# Mutating a nanobody against diaminopimelate epimerase

The target is diaminopimelate epimerase from Cyanophyceae.

Target sequence, possibly a single domain: MSARLTPRLSFHKYQGLGNDFILVDNRWQSQPCLSPEEAVALCDRRFGVGADGVIFLLPGQEGADFSMRLFNSDGSEAEMCGNGIRCLARFLQDLGIPGRDGAYQIHTLAGRIVPQ

Starting nanobody, numbered sequentially along the chain: QVQLQESGGGSVQPGGSLTLSCAASGYTSDNIVFGWFRQAPGKENEGVAAIRTRTGETTYADSVKGRFTISRDNAKDTVYLRMNSLKPEDTAIYYCASWEDVSDGEEFEMYWGQGTQVTVSS

The predicted pose of the binder on its target:
């Protein structure tokens, strides 16, 4: 493992409709703060925290308010996940960030998504 | 502030034994999970063993079951990984990690050690 494993990161675990995700406020940089390998370790239900994936709240791009990246528990990257985007919207609300006209404009690898 | 420090790595012949230590300090919860992970060159990070402080429950990867034992001392300041019957495929950097099990939506922190090298040469 590279020296990019940090000794301290803050995470939040959310559950929705049969899925659970680990969310990280990653708004101060455009790249996920964990590698896919680190996400696999964190998501491992036997040896780690346990989750279906890690969702990174990233700065917006292409006119969106925010961006989302999602590493699945197997290390693959998902382009979008409906339950994941709902967890992200809840996370934004918990962070006290109001939606623009009641919605969030989120850039994803699958395109622009507007959760409420 | 939680601090984790691994020690006990080294070189050993196949069939040999090593015990890794993870000195842990600074945690304030009794609901901590300690895990050992390893990464071999060019391979993915994999979980090896975990122990839950509240229940004492232990978990092992299939590849090490029966050969490795995770334990924690009575003072709860050190976690051990006793590795017996070592094989060349056990060669890796071994990392200690910890995290607090918390309620839905609550913040938690995960800590990683710096890693300790284990080399099993044939």
């Amino acid at each position: 493992m590279s020296a990019r494993l940090t000794p301290r990161l803050s995470f939040h675990k959310y559950q929705g409709l049969g899925n659970d995700f680990i969310l990280v406020d990653n708004r101060w940089q455009s790249q996920p703060c964990l590698s896919p390998e680190e996400a696999v370790a964190l998501c491992d239900r036997r040896f780690g925290v346990g989750a279906d994936g890690v969702i990174f709240l990233l700065p917006g791009q292409e006119g969106a308010d925010f961006s989302m990246r999602l590493f699945n528990s197997d290390g693959s990257e998902a382009e979008m996940c409906g339950n994941g985007i709902r967890c992200l919207a809840r996370f934004l609300q918990d962070l006290g960030i109001p939606g623009r006209d009641g919605a969030y404009q989120i850039h994803t690898l699958a395109g622009r998504i507007v959760p409420q | 502030q939680v601090q984790l420090q691994e020690s006990g790595g080294g070189s050993v012949q196949p069939g040999g034994s090593l015990t890794l230590s993870c000195a842990a300090s600074g945690y304030t919860s009794d609901n901590i999970v300690f895990g050992w992970f390893r990464q071999a060159p060019g391979k993915e990070n994999e979980g090896v063993a975990a122990i839950r402080t509240r229940t004492g429950e232990t978990t092992y990867a299939d590849s090490v079951k029966g050969r490795f034992t995770i334990s924690r001392d009575n003072a709860k300041d050190t976690v051990y990984l006793r590795m017996n019957s070592l094989k060349p495929e056990d060669t890796a950097i071994y990392y200690c990690a910890s995290w607090e099990d918390v309620s839905d939506g609550e913040e938690f922190e995960m800590y990683w050690g710096q890693g300790t090298q284990v080399t099993v040469s044939s």

All structures and binding outcomes here are computed predictions, and none has been measured.

## Trial 1: p.Phe108Leu

The p.Phe108Leu variant looks, in the prediction, like neither a better nor a worse binder than the running best, which is the starting design. That design has no reliable pose on the target, so there are no old contacts to compare. In the variant, Leu108 of the binder's CDR3 lies against target Phe11 and forms a backbone-to-backbone hydrogen bond with it. These contacts bring no evident gain, and the mutation is not kept.

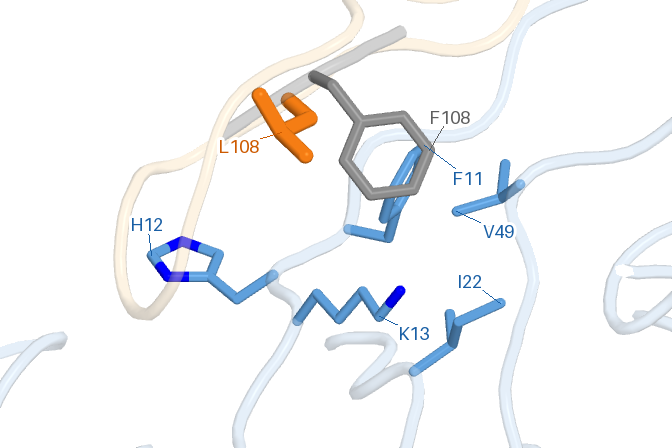
Binder mutation p.Phe108Leu beside target Phe11, His12, Lys13, Ile22 and Val49, with the old side chain gray, the new one orange and target residues blue. In every panel, a dashed line is a polar contact in that particular model; the text counts only contacts that most of the models share.

## Trial 2: p.Tyr111Glu

With p.Tyr111Glu, predicted binding to the target stays where it was. The mutation replaces an aromatic ring in CDR3 with a carboxylate. Neither version settles into a dependable pose, so contacts cannot explain the indifference. Tyrosine stays.

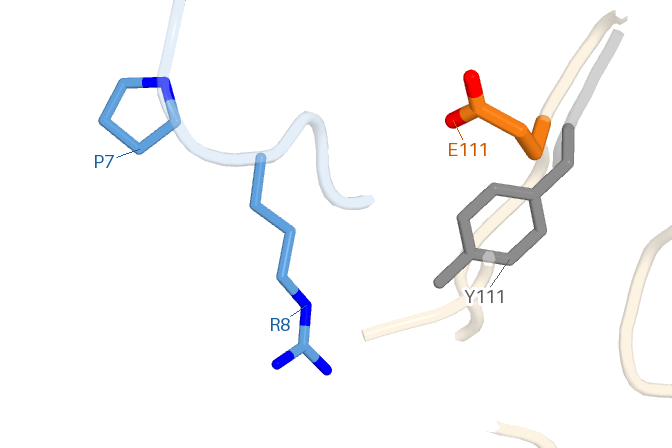
Binder mutation p.Tyr111Glu with target Pro7 and Arg8.

## Trial 3: p.Thr59Leu

Judged against the running best, the p.Thr59Leu variant's modelled hold on the target is looser. This CDR2 position loses a hydroxyl and gains a longer, hydrophobic side chain. The pose is uncertain before and after, leaving the cause open, and the mutation is dropped.

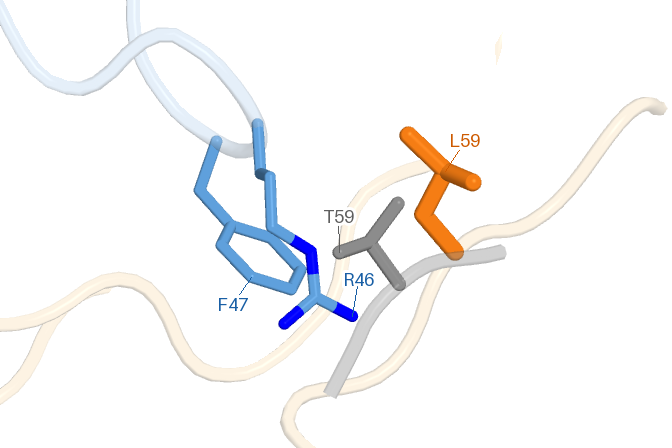
Binder mutation p.Thr59Leu with target Arg46 and Phe47.

## Trial 4: p.Arg52Asn

For the p.Arg52Asn variant, predicted affinity relative to the running best stays level. A long, positive side chain in CDR2 becomes a short, neutral amide, but no trustworthy contacts emerge for either. The starting design remains the running best.

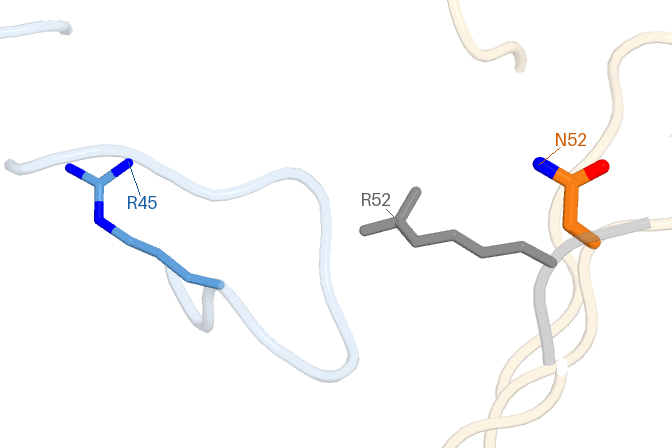
Binder mutation p.Arg52Asn with target Arg45.

## Trial 5: p.Glu106Ser

Applied to this binder, p.Glu106Ser is predicted to yield a binder equivalent to the running best. Serine shortens this CDR3 side chain and removes its charge. The pose remains unresolved, and the mutation is not adopted.

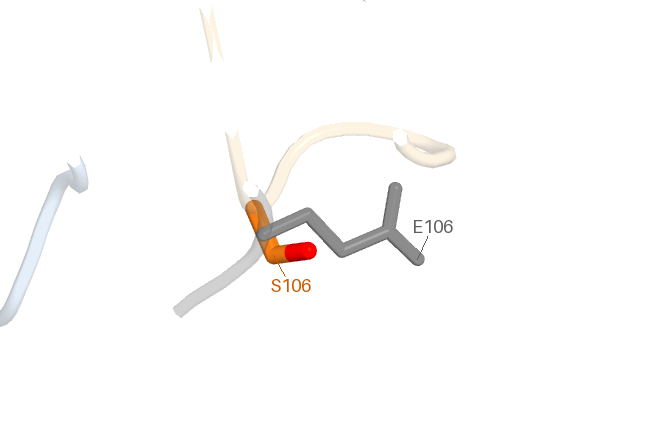
Binder mutation p.Glu106Ser, with no target residue near enough to draw.

## Trial 6: p.Thr59Trp

The p.Thr59Trp variant is modelled as neither a better nor a worse binder than the running best. There is again no reliable pose. Since the large indole is tolerated where leucine is not, size alone seems an unlikely explanation for trial 3. Threonine stays.

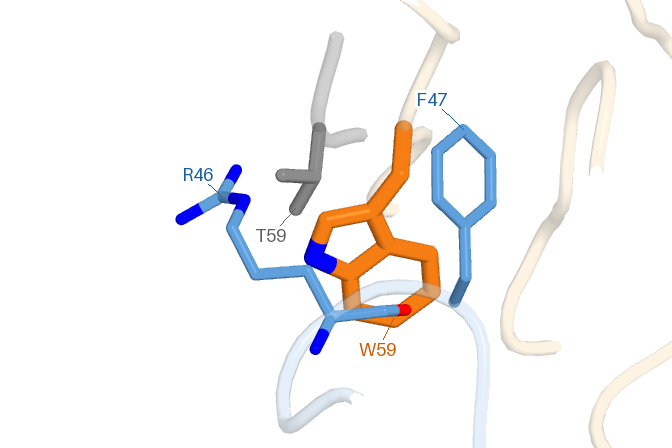
Binder mutation p.Thr59Trp with target Arg46 and Phe47.

## Trial 7: p.Gly105Tyr/p.Tyr111His

When it comes to p.Gly105Tyr/p.Tyr111His, computed binding gets worse. One mutation puts a ring on a flexible CDR3 glycine, and the other makes an existing ring smaller and more polar. Their effects cannot be separated, and no dependable contacts are available to help. Both are discarded.

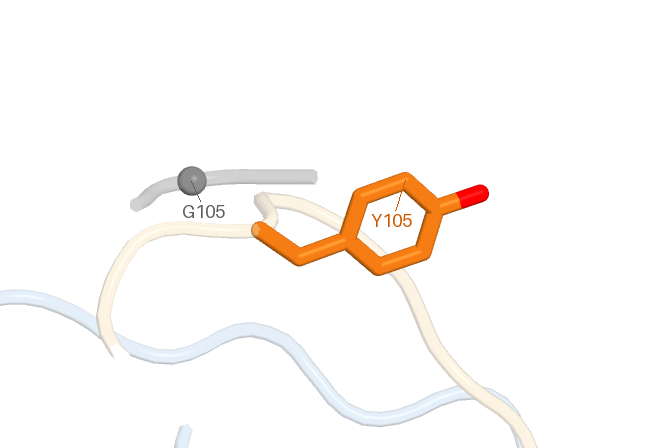
Binder mutation p.Gly105Tyr, with the old binder superimposed on the new pose and no target residue near enough to draw.

## Trial 8: p.Asp104Asn/p.Gly105Met

Against the running best, the p.Asp104Asn/p.Gly105Met variant is expected to hold the target more loosely. CDR3 loses a negative charge along with the backbone freedom of glycine. Either loss could matter, but the unsettled pose does not distinguish them. Neither mutation is kept.

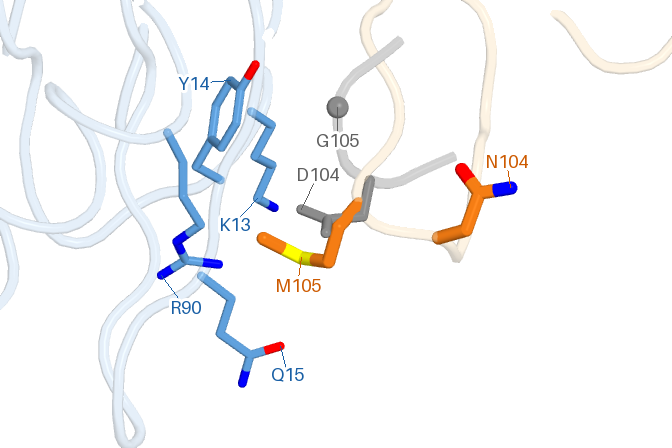
Binder mutations p.Asp104Asn/p.Gly105Met with target Lys13, Tyr14, Gln15 and Arg90.

## Trial 9: p.Glu106Tyr

For the p.Glu106Tyr variant, predicted affinity falls relative to the running best. Serine is neutral at this position, which suggests that the trouble lies with the aromatic ring more than with the lost charge. No reliable pose supports that inference. Glutamate stays.

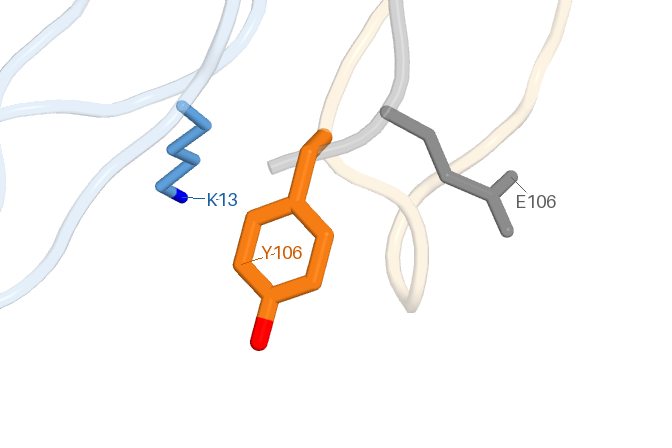
Binder mutation p.Glu106Tyr with target Lys13.

## Trial 10: p.Thr59Gln

The mutation p.Thr59Gln yields a binder computed to match the running best. Glutamine is longer than threonine but still polar, and the pose stays uncertain. Glutamine, tryptophan and threonine can all donate a side-chain hydrogen bond, unlike leucine, although no contact shows that this matters. The mutation is set aside.

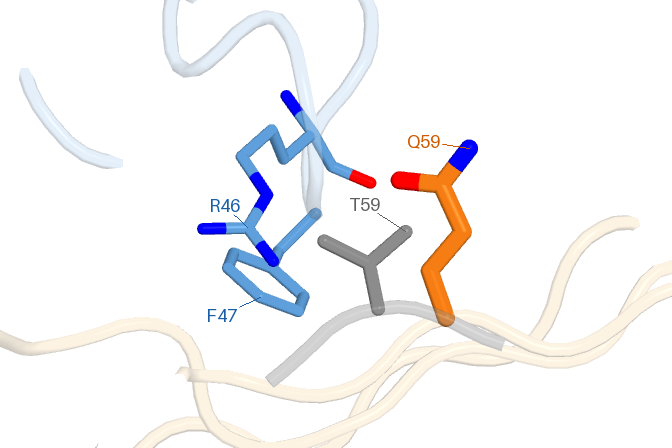
Binder mutation p.Thr59Gln with target Arg46 and Phe47.

## Trial 11: p.Glu109Pro

The p.Glu109Pro variant looks like a worse binder than the running best in the prediction. Proline removes a charge from CDR3, restricts the backbone and eliminates its amide hydrogen. Any of these could contribute, and there are no dependable contacts to decide among them. The mutation is rejected.

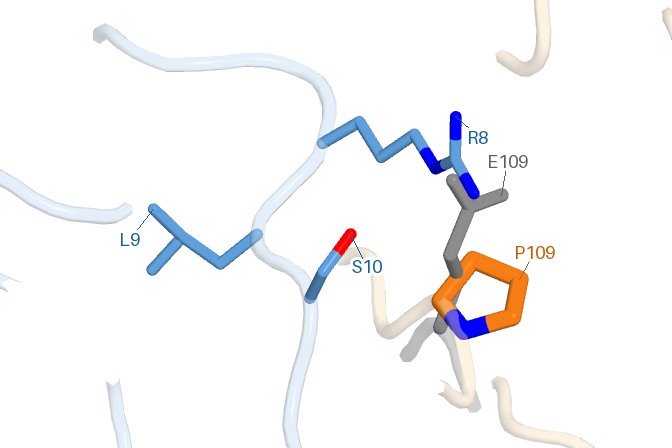
Binder mutation p.Glu109Pro with target Arg8, Leu9 and Ser10.

## Trial 12: p.Gly105Tyr/p.Phe108Thr

With p.Gly105Tyr/p.Phe108Thr, modelled binding gets worse. CDR3 gains a ring at one position and trades a ring for a small polar group at the other, without reaching a reliable pose. Because p.Gly105Tyr also appears in the weaker variant of trial 7, threonine cannot be singled out. Both mutations are dropped.

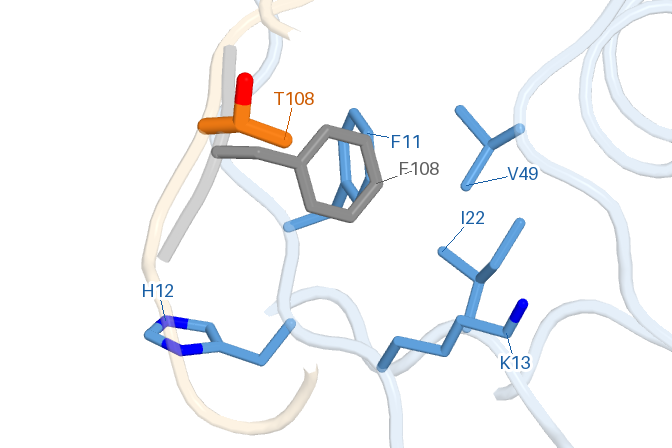
Binder mutation p.Phe108Thr with target Phe11, His12, Lys13, Ile22 and Val49.

## Trial 13: p.Gly105Tyr/p.Glu107Leu

Compared with the running best, the predicted hold of p.Gly105Tyr/p.Glu107Leu is looser. The pair makes CDR3 bulkier and less acidic, and the pose is still unresolved. Every variant so far that replaces binder Gly105 fares worse. This hints that glycine matters, though it is never mutated alone. The pair is not kept.

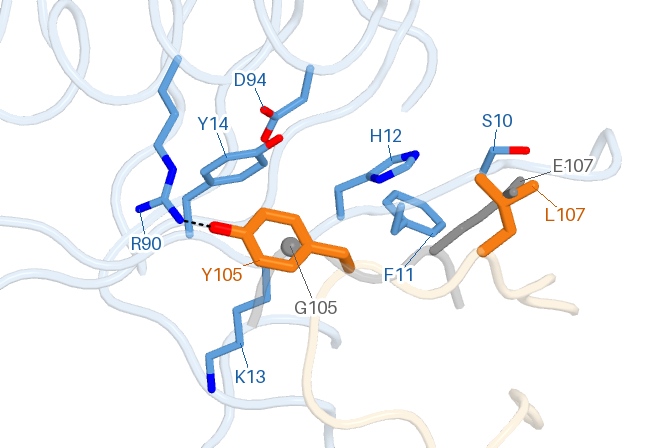
Binder mutations p.Gly105Tyr/p.Glu107Leu with target Ser10, Phe11, His12, Lys13, Tyr14, Arg90 and Asp94.

## Trial 14: p.Glu107Ile

For the p.Glu107Ile variant, computed affinity falls. This single mutation exchanges a flexible, charged CDR3 side chain for a branched hydrocarbon. Together with trial 13, it suggests that the position prefers glutamate to an aliphatic residue, but no reliable contacts show why. The starting design is still the running best.

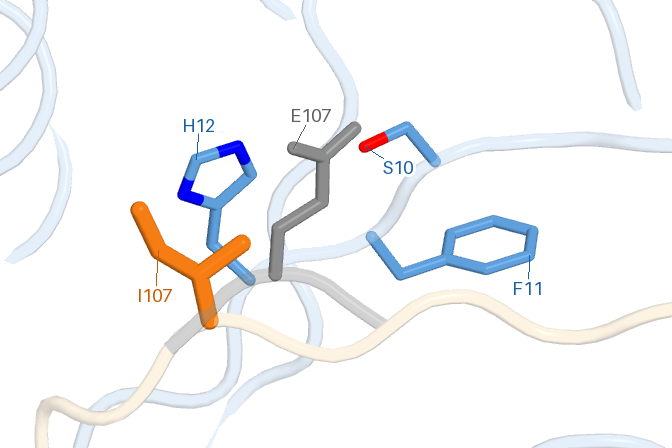
Binder mutation p.Glu107Ile with target Ser10, Phe11 and His12.

## Trial 15: p.Trp99His

Applied to this binder, p.Trp99His is predicted to yield a tighter binder of the target. The tryptophan version has no dependable pose, whereas His99, at the base of CDR3, rests against Gly48 and Val49 in a target loop. The smaller, more polar ring plausibly fits this surface better and lets the nanobody settle. This variant becomes the running best.

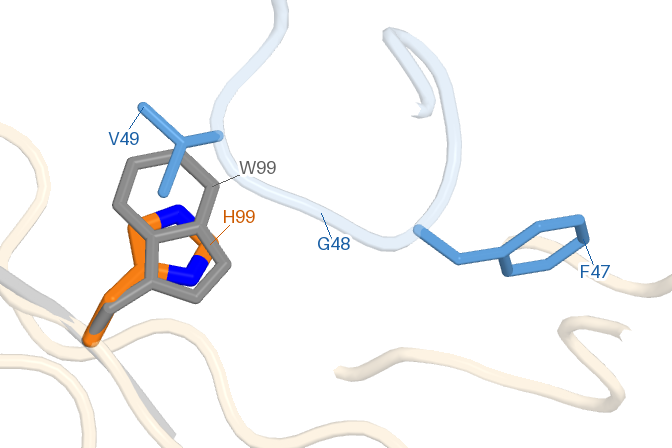
Binder mutation p.Trp99His with target Phe47, Gly48 and Val49.

## Trial 16: p.Phe108Ser

The p.Phe108Ser variant is predicted to be a far better binder than the running best. Before the mutation, binder Phe108 forms a backbone-to-backbone hydrogen bond with target Phe11 and presses against target Phe11, His12, Ile22 and Val49. Ser108 keeps the hydrogen bond but packs only against Phe11.

Nearby contacts also shift. The hydrogen bond to target Ser10 now comes from binder Glu109 instead of Glu107, and binder Trp112 gains a backbone-to-backbone bond with target Pro7. A reasonable inference is that removing the ring lets CDR3 lie more favorably along the target's strand, outweighing the lost packing.

The earlier leucine and threonine variants do not show that any smaller residue will do. Both still carry Trp99, and the threonine comes with p.Gly105Tyr. Serine is carried forward alongside His99.

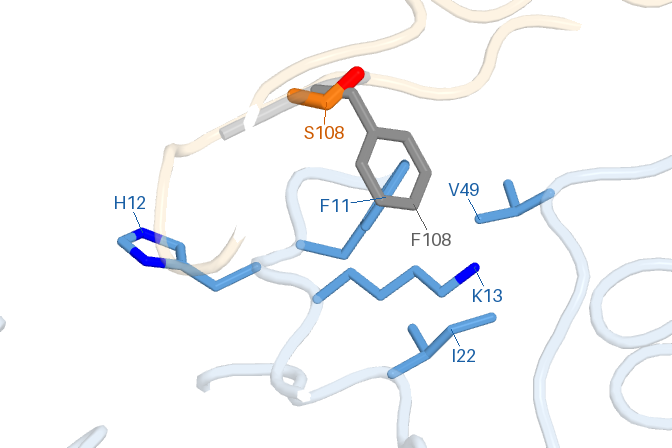
Binder mutation p.Phe108Ser with target Phe11, His12, Lys13, Ile22 and Val49.

## Trial 17: p.His99Val/p.Glu107Leu

When it comes to p.His99Val/p.Glu107Leu, predicted binding gets worse. Binder His99 touches target Gly48 and Val49, while Val99 touches target Phe11 and Val49. Binder Leu107 lies against target His12, just as the glutamate does.

These contacts do not clearly explain the decline. Glutamate may suit the polar histidine better than leucine does, which would agree with trials 13 and 14, but the valine could also be responsible. The running best is unchanged.

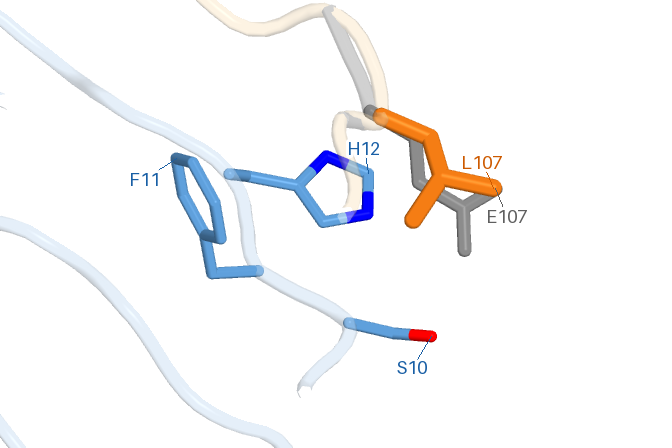
Binder mutation p.Glu107Leu with target Ser10, Phe11 and His12.

## Trial 18: p.Glu106Leu

Judged against the running best, the p.Glu106Leu variant's modelled hold is neither firmer nor looser. Both glutamate and leucine only graze target Phe11, His12 and Lys13, and a new contact between binder Asp104 and target Tyr14 brings no evident benefit. The side chain at 106 appears to contribute little, consistent with the neutral serine result, although tyrosine shows that its tolerance has limits. Glutamate stays.

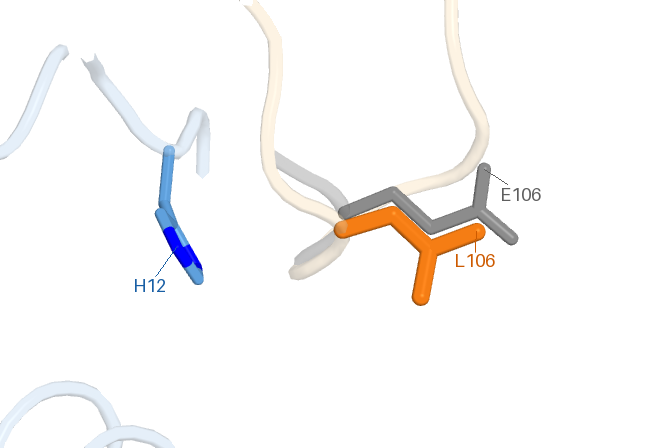
Binder mutation p.Glu106Leu with target His12.

## Trial 19: p.Ser103Gly/p.Met110Leu

For the p.Ser103Gly/p.Met110Leu variant, predicted affinity rises relative to the running best. In CDR3, Ser103 has no persistent target contact, and Gly103 only brushes target Lys13. Binder Leu110 retains methionine's backbone-to-backbone hydrogen bond with target Leu9 and its packing against target Leu42, but loses the contact with target Phe11. Elsewhere, binder Glu106 gains a backbone-to-backbone bond with target Lys13, while binder Gly105 loses a backbone hydrogen bond to target His12.

Glycine may free the loop to align with the strand, and the more compact leucine may suit the hydrophobic surface at target Leu42. Neither is tested alone, so the credit belongs to the pair, and both are kept.

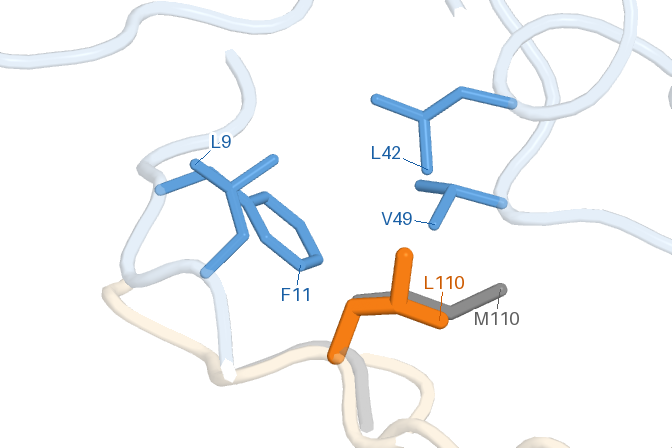
Binder mutation p.Met110Leu with target Leu9, Phe11, Leu42 and Val49.

## The final design

The best design overall is p.Trp99His/p.Ser103Gly/p.Phe108Ser/p.Met110Leu. It is predicted to bind far better than the starting nanobody, and its interface is modelled with confidence.

Final sequence: QVQLQESGGGSVQPGGSLTLSCAASGYTSDNIVFGWFRQAPGKENEGVAAIRTRTGETTYADSVKGRFTISRDNAKDTVYLRMNSLKPEDTAIYYCASHEDVGDGEESELYWGQGTQVTVSS

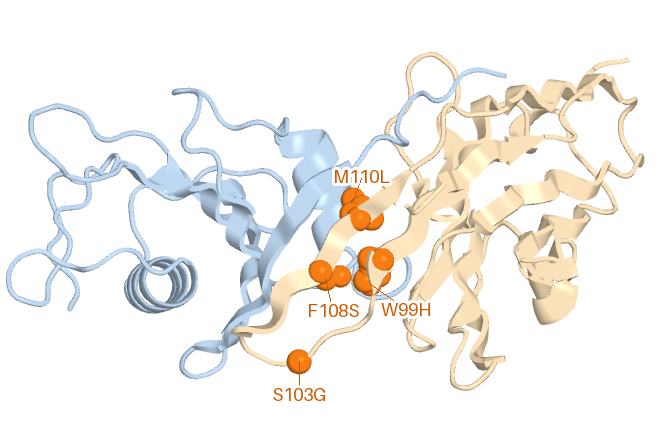
The whole final complex, with the target pale blue, the binder pale orange and side chains that differ from the start shown as orange spheres.

## What this target wants from a binder

The predictions favor a CDR3 that runs along the target's strand, backbone to backbone. Binder Gly105 and Glu106 bond to target Lys13, binder Ser108 to target Phe11, binder Leu110 to target Leu9, and the binder's framework Trp112 to target Pro7. The preferred side chains are modest in size: serine at 108, histidine at 99 against target Val49, and leucine at 110 against target Leu42, the last supported only together with glycine at 103.

Acidic binder residues complement the target's arginines. Asp104 forms a salt bridge with target Arg90 and a hydrogen bond to the backbone of target Gln15. Glu109 forms a salt bridge with target Arg8 and a hydrogen bond to target Ser10. Between them, binder Glu107 rests on target His12.

Beyond the strand, binder Phe37, Ala50, Thr59 and Ala61 gather around target Phe47, and binder Tyr111 lies against target Thr6 and Arg8. No tested replacement at 59 or 111 improves predicted binding, though all are tried before the pose settles.

The predictions disfavor the original large rings at binder positions 99 and 108, leucine at 59, tyrosine at 106, aliphatic residues at 107 and proline at 109. Replacing binder Gly105 or Asp104 also looks unfavorable, on the weaker evidence of paired mutations. Overall, the modelled target favors a close backbone fit, flanked by complementary charges, over added side-chain bulk.